Side-chain requirements for a minibinder against a Polyangium SurA domain protein

A binder for this site on the SurA N-terminal domain-containing protein from Polyangium must cover hydrophobic side chains on a largely helical surface while accommodating the charged and polar groups among them. Burying the former is generally favorable, whereas stripping water from the latter is costly unless they find new partners. All structures and effects on binding described here are computational estimates, and none has been tested experimentally.

The target sequence is: MSPFRITTAFLFAFGVMLAASTPVRAEPVRRVVVDRIVAVVDREVITLVEVRRRAEPFLRTLASLDEAARTVAEVRMYRDLVDRIVEERLIARRARMASITVTASEIDTAIDSIAQTNKLSREALLAEARTTGLSEADYRDEIYRQILSFKCLRVYLAGKKKGFAELNDAQMQEASRAMIEESKRDVHIEVRL

The starting design, an 82-residue minibinder, is: MSEEFRGEIKVKRIKDPKKLSERIREKLKDLEPFDEVEMYAFKFPDSDIYAVEVFAFDEDGNLKDKKLIFLSEEEFEELESL

Predicted complex (target, then binder):
């Protein structure tokens, strides 16, 4: 907001008591890292702390880069991660509106099936995930999101009377993008990264 | 990281559930009795499994039950061969 848009009468009535031009504006030296909002989807906020927590497994993969390359990659990673979290929130909102759910039993069965296909116990699979920086809760959240996205996309396509009839990978990506774009039309989204 | 949703989705309609392999029928034994199933399959992008949403219908075409099951690639190939 431009300072020139503030009327003189408003400043007279308010300016002296606020002294808002005081120490608050000199806070660069007080740039203590605090949590902040980096995006908003509808009424749900996405915070820097949340994004940094989601980034932890990926930050390790950047350790081999020199400092300049690593800095650039980190900025891009945070941007991409915020975009992904925004999309996840849109899918979750769509699911709530359509009463689409994913049960703990479905998640457990998915994990057991993955373990069995890899000839691992469930515990060994989860231990392997932990070596990459994913807690059991993080791993379950990823499985949850994949199943939720699948169910949402199935319902979306059924509503278009197209069904899931044999879409190739490119058509699937386009359909998913279309579903996401449709979800944005009814939702306030702001990114502040 | 911002990759879009990936995978193949297949629809399979089975009018005679006895044509399903024993392994697949075992995963469906908890369903209410049914005469026909419709299946929507999706391969997880980073996993060796297929998620399959199964819709079970009676003889008149009424939806009786539904269930999410998971198939290995071998089991999915058995399903596709029908």
């Amino acid at each position: 907001m431009s300072p020139f848009r503030i009327t003189t009468a408003f400043l007279f009535a308010f300016g002296v008591m606020l002294a808002a031009s005081t120490p608050v504006r000199a806070e660069p030296v007080r740039r203590v890292v605090v949590d902040r909002i980096v995006a908003v989807v509808d009424r749900e906020v996405i915070t820097l702390v949340e994004v940094r927590r989601r980034a932890e497994p990926f930050l390790r993969t950047l350790a081999s880069l020199d400092e300049a390359a690593r800095t650039v990659a980190e900025v891009r990673m945070y941007r991409d991660l915020v975009d992904r979290i925004v999309e996840e929130r849109l899918i979750a909102r769509r699911a709530r509106m359509a009463s689409i759910t994913v049960t703990a039993s479905e998640i457990d069965t998915a994990i057991d099936s993955i373990a069995q296909t890899n000839k691992l116990s469930r515990e060994a699979l989860l231990a392997e995930a932990r070596t990459t920086g994913l807690s059991e809760a993080d791993y379950r959240d990823e499985i949850y999101r994949q199943i939720l996205s699948f169910k949402c996309l199935r319902v979306y396509l059924a509503g278009k009377k197209k069904g899931f009839a044999e879409l190739n990978d490119a058509q699937m990506q386009e359909a998913s993008r279309a579903m996401i774009e449709e979800s944005k039309r009814d939702v306030h989204i702001e990114v502040r990264l | 990281m911002s990759e879009e949703f990936r995978g193949e989705i297949k629809v399979k309609r089975i009018k005679d559930p006895k044509k399903l392999s024993e392994r697949i029928r075992e995963k469906l034994k908890d369903l209410e009795p049914f005469d026909e199933v419709e299946m929507y399959a999706f391969k997880f992008p980073d996993s060796d499994i297929y998620a399959v949403e199964v819709f079970a219908f009676d003889e008149d075409g009424n939806l009786k039950d539904k269930k999410l099951i998971f198939l290995s690639e071998e089991e999915f190939e058995e399903l596709e061969s029908l």

In the starting model, the binder's strands set Tyr40, Phe42, Ala51 and Glu53 against target Phe150, and Glu53 forms a salt bridge with target Arg154. Binder Phe44, Ile49, Leu68 and Phe70 cover a patch that includes target Ile114 and Ile147, while Phe5 and Ile9 of the binder's N-terminal loop meet target Leu153 and Met172. Each mutant is compared with its parent, the best design up to that point.

The first mutant, S47Y, is predicted to be severely damaging. In the parent, Ser47 lies in a binder loop against target Ile114; with tyrosine there, the complex cannot be modeled reliably. The phenolic ring may be too large for a space that suits serine.

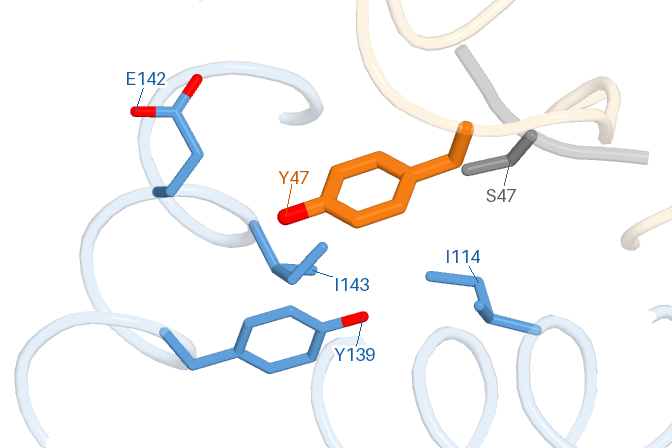
S47Y is shown near target Ile114, Tyr139, Glu142 and Ile143, with the old side chain gray, the new one orange and target residues blue. Dashes in these pictures mark polar contacts in a single prediction; the text counts only contacts that most of the models share.

M1F+F5I+F70Y is also predicted to be highly damaging. Binder Met1 originally contacts target Phe58, Met77 and Asp80, Phe5 lies among target residues including Phe150, Leu153 and Met172, and Phe70 on the fourth strand covers target Ala110 and Ile147. No dependable binding mode emerges. Losing the ring at position 5 could leave a gap, but that effect cannot be separated from the added bulk at positions 1 and 70.

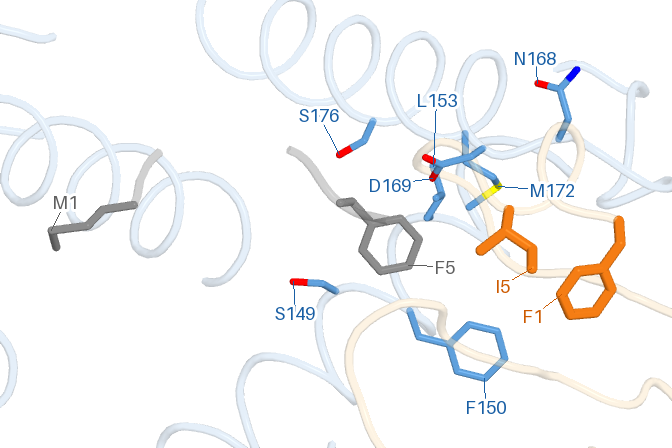
F5I and M1F are overlaid on the parent's pose, with target residues including Phe150, Leu153 and Met172.

D46G is predicted to be advantageous, and this mutant becomes the parent. Neither aspartate nor glycine at this loop position makes a persistent contact with the target, so contacts do not explain the gain. Glycine may let the loop turn more easily between binder Pro45 and Ser47, both of which touch the target.

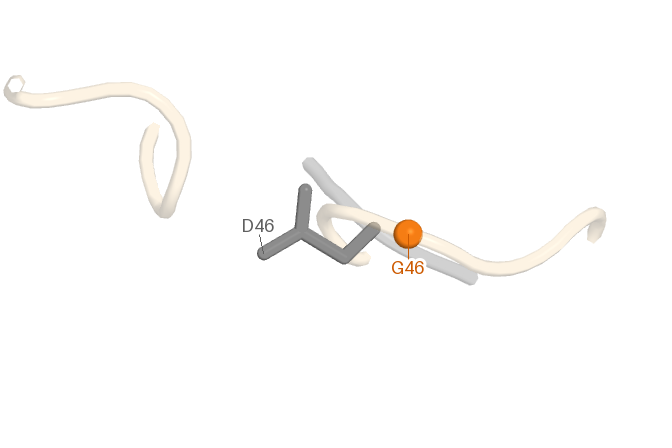
D46G is shown with no target residue near enough to be drawn.

For E53D, the predicted effect is strongly damaging. Glu53, on the binder's third strand, rests against target Phe150, Lys151 and Arg154. Aspartate keeps the Phe150 contact and the Arg154 salt bridge but no longer reaches Lys151. Elsewhere, binder Phe44 loses target Ile114, and binder Glu8 approaches the similarly charged target Asp169. Charge alone appears insufficient, perhaps because the shorter side chain holds its salt bridge at the expense of the surrounding fit.

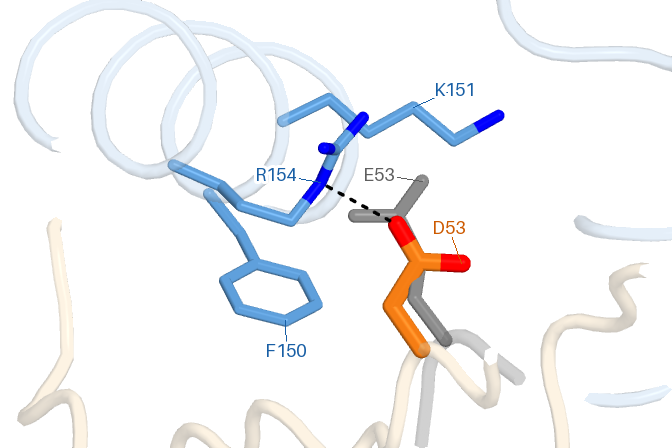
E53D is shown beside target Phe150, Lys151 and Arg154.

The combination I9L+F44D+I49V is predicted to be severely damaging. In the parent, Ile9 contacts target Leu153 and Met172, Phe44 lies against target Ile114, Ile143, Gln146 and Ile147, and Ile49 meets target Ser113, Ile114 and Thr117. The mutant cannot be placed with confidence. A carboxylate among isoleucines is a plausible cause, although F44D is not examined alone.

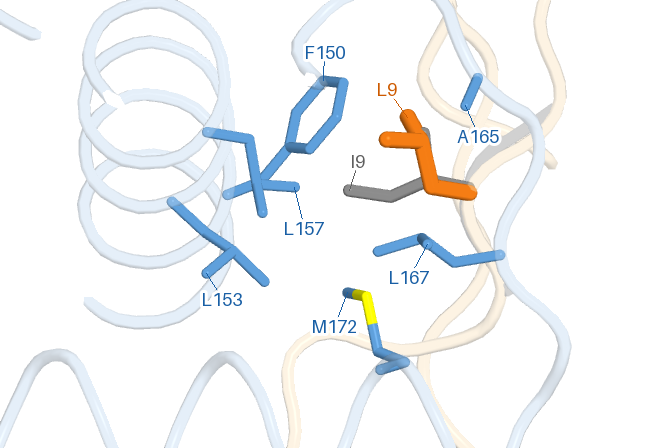
I9L is overlaid on the parent's pose near target Leu153, Leu167 and Met172.

S72Y, on the binder's fourth strand, is predicted to be very damaging. Serine has no lasting contact with the target, whereas tyrosine reaches target Thr117. That new contact does not account for the loss, and it shows that touching more of the target need not improve a design.

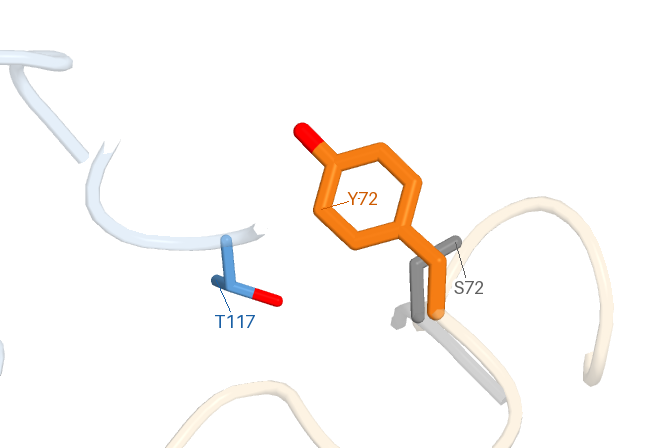
S72Y is shown with target Thr117.

I9V+Y40F+K67A is predicted to be heavily damaging, and the binder adopts a different pose. Val9 touches target Ala165, giving up the contacts with target Leu153 and Met172 and a backbone hydrogen bond to target Leu167. Phe40 loses the contacts of Tyr40 with target Arg154 and Phe164, while position 67 has no stable partner before or after. The smaller side chain at 9 or the missing hydroxyl at 40 could contribute, but their shares are unresolved.

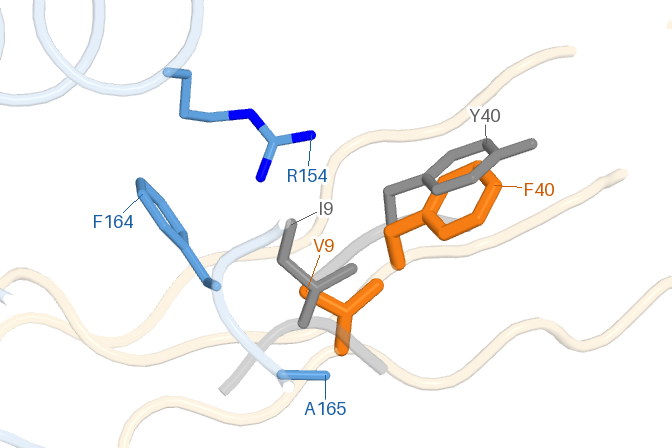
I9V and Y40F are shown with target Arg154, Phe164 and Ala165, with the parent overlaid on the mutant's pose.

D48G is predicted to be tolerated, with essentially no change, and is not carried forward. Both residues at this loop position only graze target Thr117, which suggests that the carboxylate contributes little. Neighboring binder Ser47 gains a backbone hydrogen bond to target Asn118, without evident net benefit.

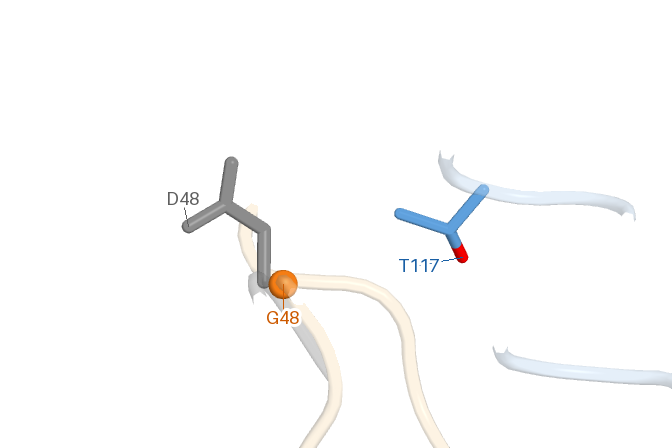
D48G is shown near target Thr117.

With E3Y+E53F+L68T, the prediction is a severely damaging change. In the parent, Glu3 brushes target Glu87, Glu53 pairs with target Arg154, and Leu68 contacts target Glu106 and Ile147. The mutant has no well-defined position on the target. Phenylalanine cannot form the salt bridge, and threonine offers less nonpolar surface than leucine; either may matter, as may the new ring at position 3.

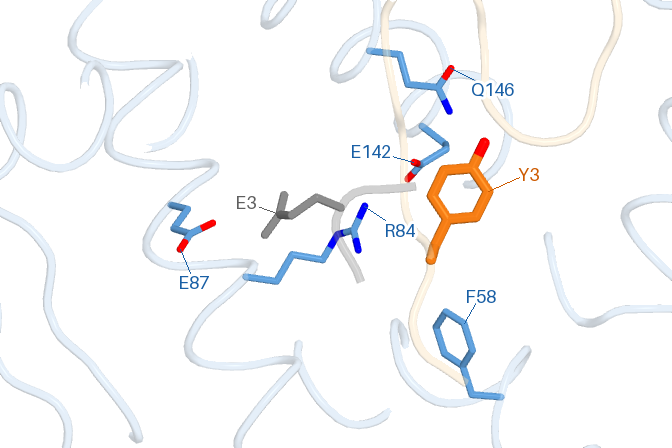
E3Y is overlaid on the parent's pose among target residues including Phe58, Arg84 and Glu87.

On its own, I9L is predicted to be tolerated, leaving the design about level, and the parent keeps Ile9. Leucine preserves the backbone hydrogen bond to target Leu167 and the contact with target Met172, though not that with Leu153. The damage from I9L+F44D+I49V therefore probably involves one or both of the other substitutions.

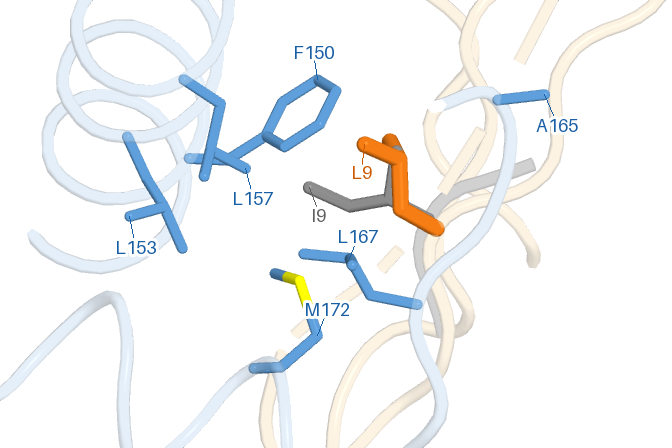
I9L is shown among target residues including Leu153, Leu167 and Met172.

G7K is predicted to be damaging. Gly7, in the binder's N-terminal loop, lightly touches target Asp169 and Met172. Lysine retains only a marginal contact with Met172, forms no salt bridge with Asp169, and is accompanied by a shift in pose. The loop may need the small size or backbone freedom of glycine here.

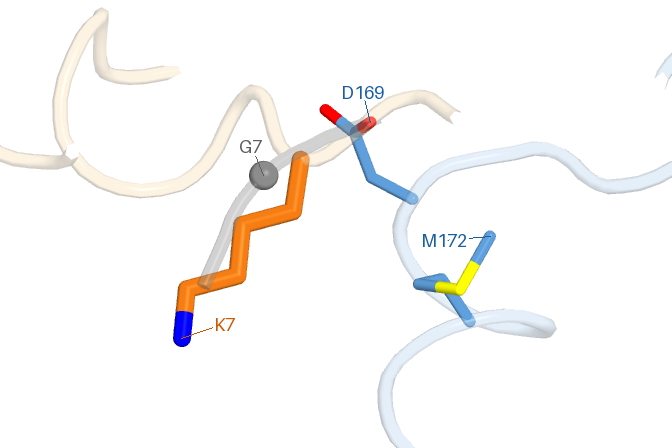
G7K is shown with target Asp169 and Met172.

The mutant I9K+F42W+I49M is predicted to be strongly damaging. Lys9 loses the hydrophobic contacts and backbone hydrogen bond of Ile9. On the second strand, Trp42 keeps target Phe150 but exchanges target Met172 for Ile147, while Met49 retains the partners of Ile49. Binder Glu53 also loses contact with target Phe150. Charge at a nonpolar position and crowding by the larger ring are both reasonable explanations, and neither is isolated.

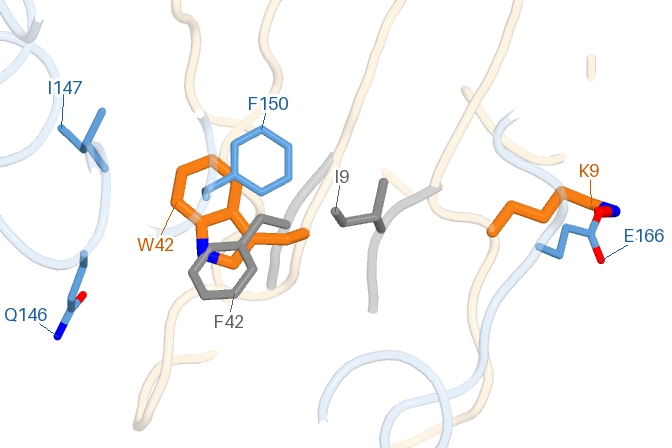
I9K and F42W are shown with target Gln146, Ile147, Phe150 and Glu166, with the parent overlaid on the mutant's pose.

A severely damaging effect is predicted for Y40M. Tyr40, on the binder's second strand, lies against target Arg154 and Phe164, and its replacement yields no credible complex. A flexible thioether presumably cannot reproduce the broad, flat face that tyrosine offers to arginine and phenylalanine. The hydroxyl may matter too, since the earlier mutant containing Y40F also fares poorly.

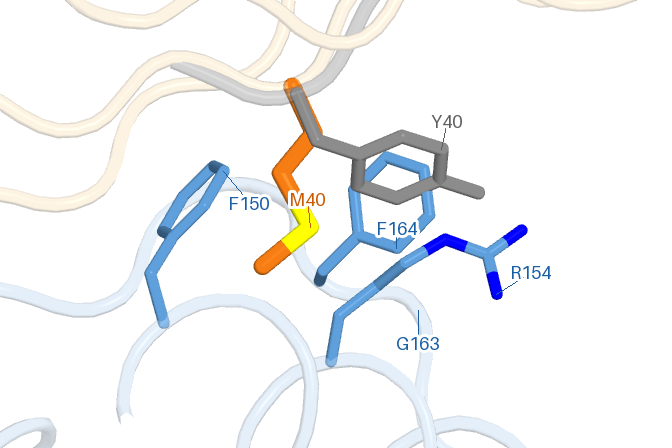
Y40M is shown beside target Phe150, Arg154, Gly163 and Phe164.

E3L+E8F+F44M is predicted to be advantageous, and these substitutions join D46G in the parent. Leu3 removes a negative charge near target Glu87 and adds glancing contacts with target Ile91, Ser149 and Ser176. Phe8 rests on target Met172, whereas Glu8 meets target Asn168. Met44 keeps target Ile143 and Gln146 but releases Ile114 and Ile147. Meanwhile, binder Phe70 gains target Ile147, and binder Ile49 loses target Thr117. Replacing glutamates near acidic target residues with nonpolar groups may help, but no single substitution can be credited.

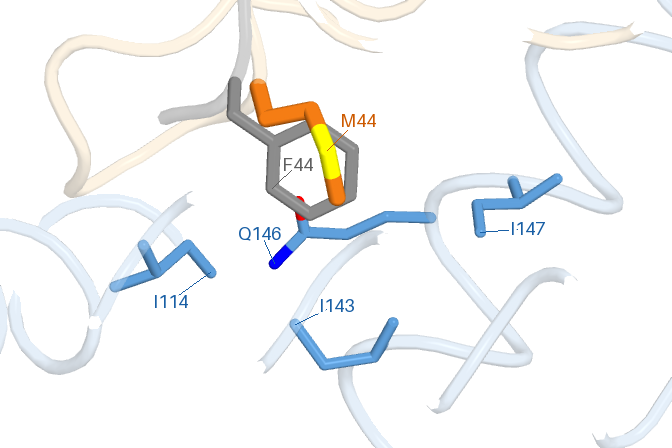
F44M is shown with target Ile114, Ile143, Gln146 and Ile147.

Against this parent, G7K+G46D+E53Q is predicted to be highly damaging. Beforehand, Gly7 makes a backbone hydrogen bond to target Asp169, Gly46 has no regular partner, and Glu53 contacts target Phe150 and pairs with Arg154. Modeling gives no trustworthy arrangement for the mutant. It repeats an unfavorable substitution, reverses a favorable one and removes the charge needed for the salt bridge, so the loss cannot be assigned to E53Q alone.

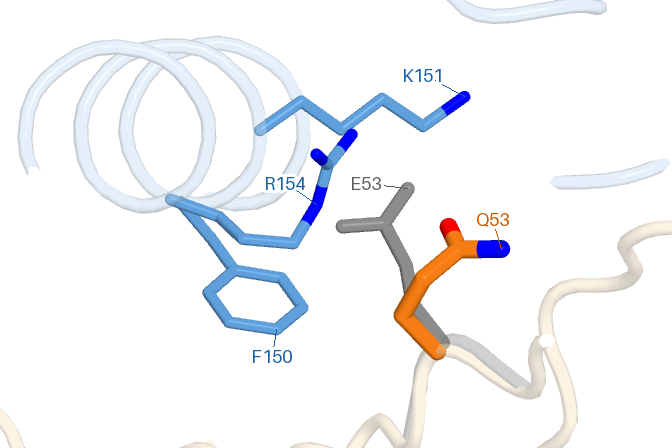
E53Q is overlaid on the parent's pose beside target Phe150, Lys151 and Arg154.

The best design overall carries E3L+E8F+F44M+D46G. It is predicted to be far better than the starting design, and its interface is modeled with confidence.

Its sequence is: MSLEFRGFIKVKRIKDPKKLSERIREKLKDLEPFDEVEMYAFKMPGSDIYAVEVFAFDEDGNLKDKKLIFLSEEEFEELESL

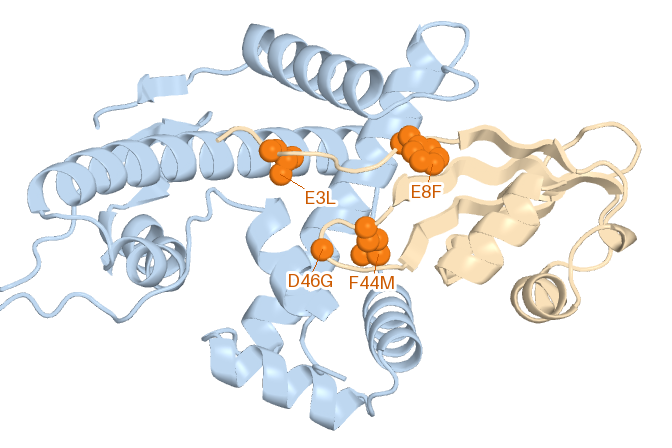
The whole final complex is shown with the target pale blue, the binder pale orange and side chains that differ from the start as orange spheres.

The predictions favor a binder whose strands fit closely around target Phe150 and Arg154, with tyrosine at binder position 40 and glutamate at 53, where length appears to matter even when charge is preserved. Binder Phe42, Ala51 and Phe55 complete this region, and the hydrophobic Ile49, Leu68 and Phe70 cover the patch around target Ile114 and Ile147, although none of these is varied alone. Toward target Leu153 and Met172, the favored N-terminal loop presents aromatic residues at 5 and 8, with glycine at 7 and isoleucine or leucine at 9. The best design also has nonpolar side chains at 3 and 44, and glycine at 46, away from direct contact.

The models argue against tyrosine at binder positions 47 and 72, lysine at 7, methionine at 40 and aspartate at 53. Less directly, through combined substitutions, they disfavor charge at 9 or 44. Overall, they favor nonpolar coverage of the target's hydrophobic patches, a well-placed carboxylate beside its Arg154, and small residues at loop positions 7, 46 and 47 of the binder.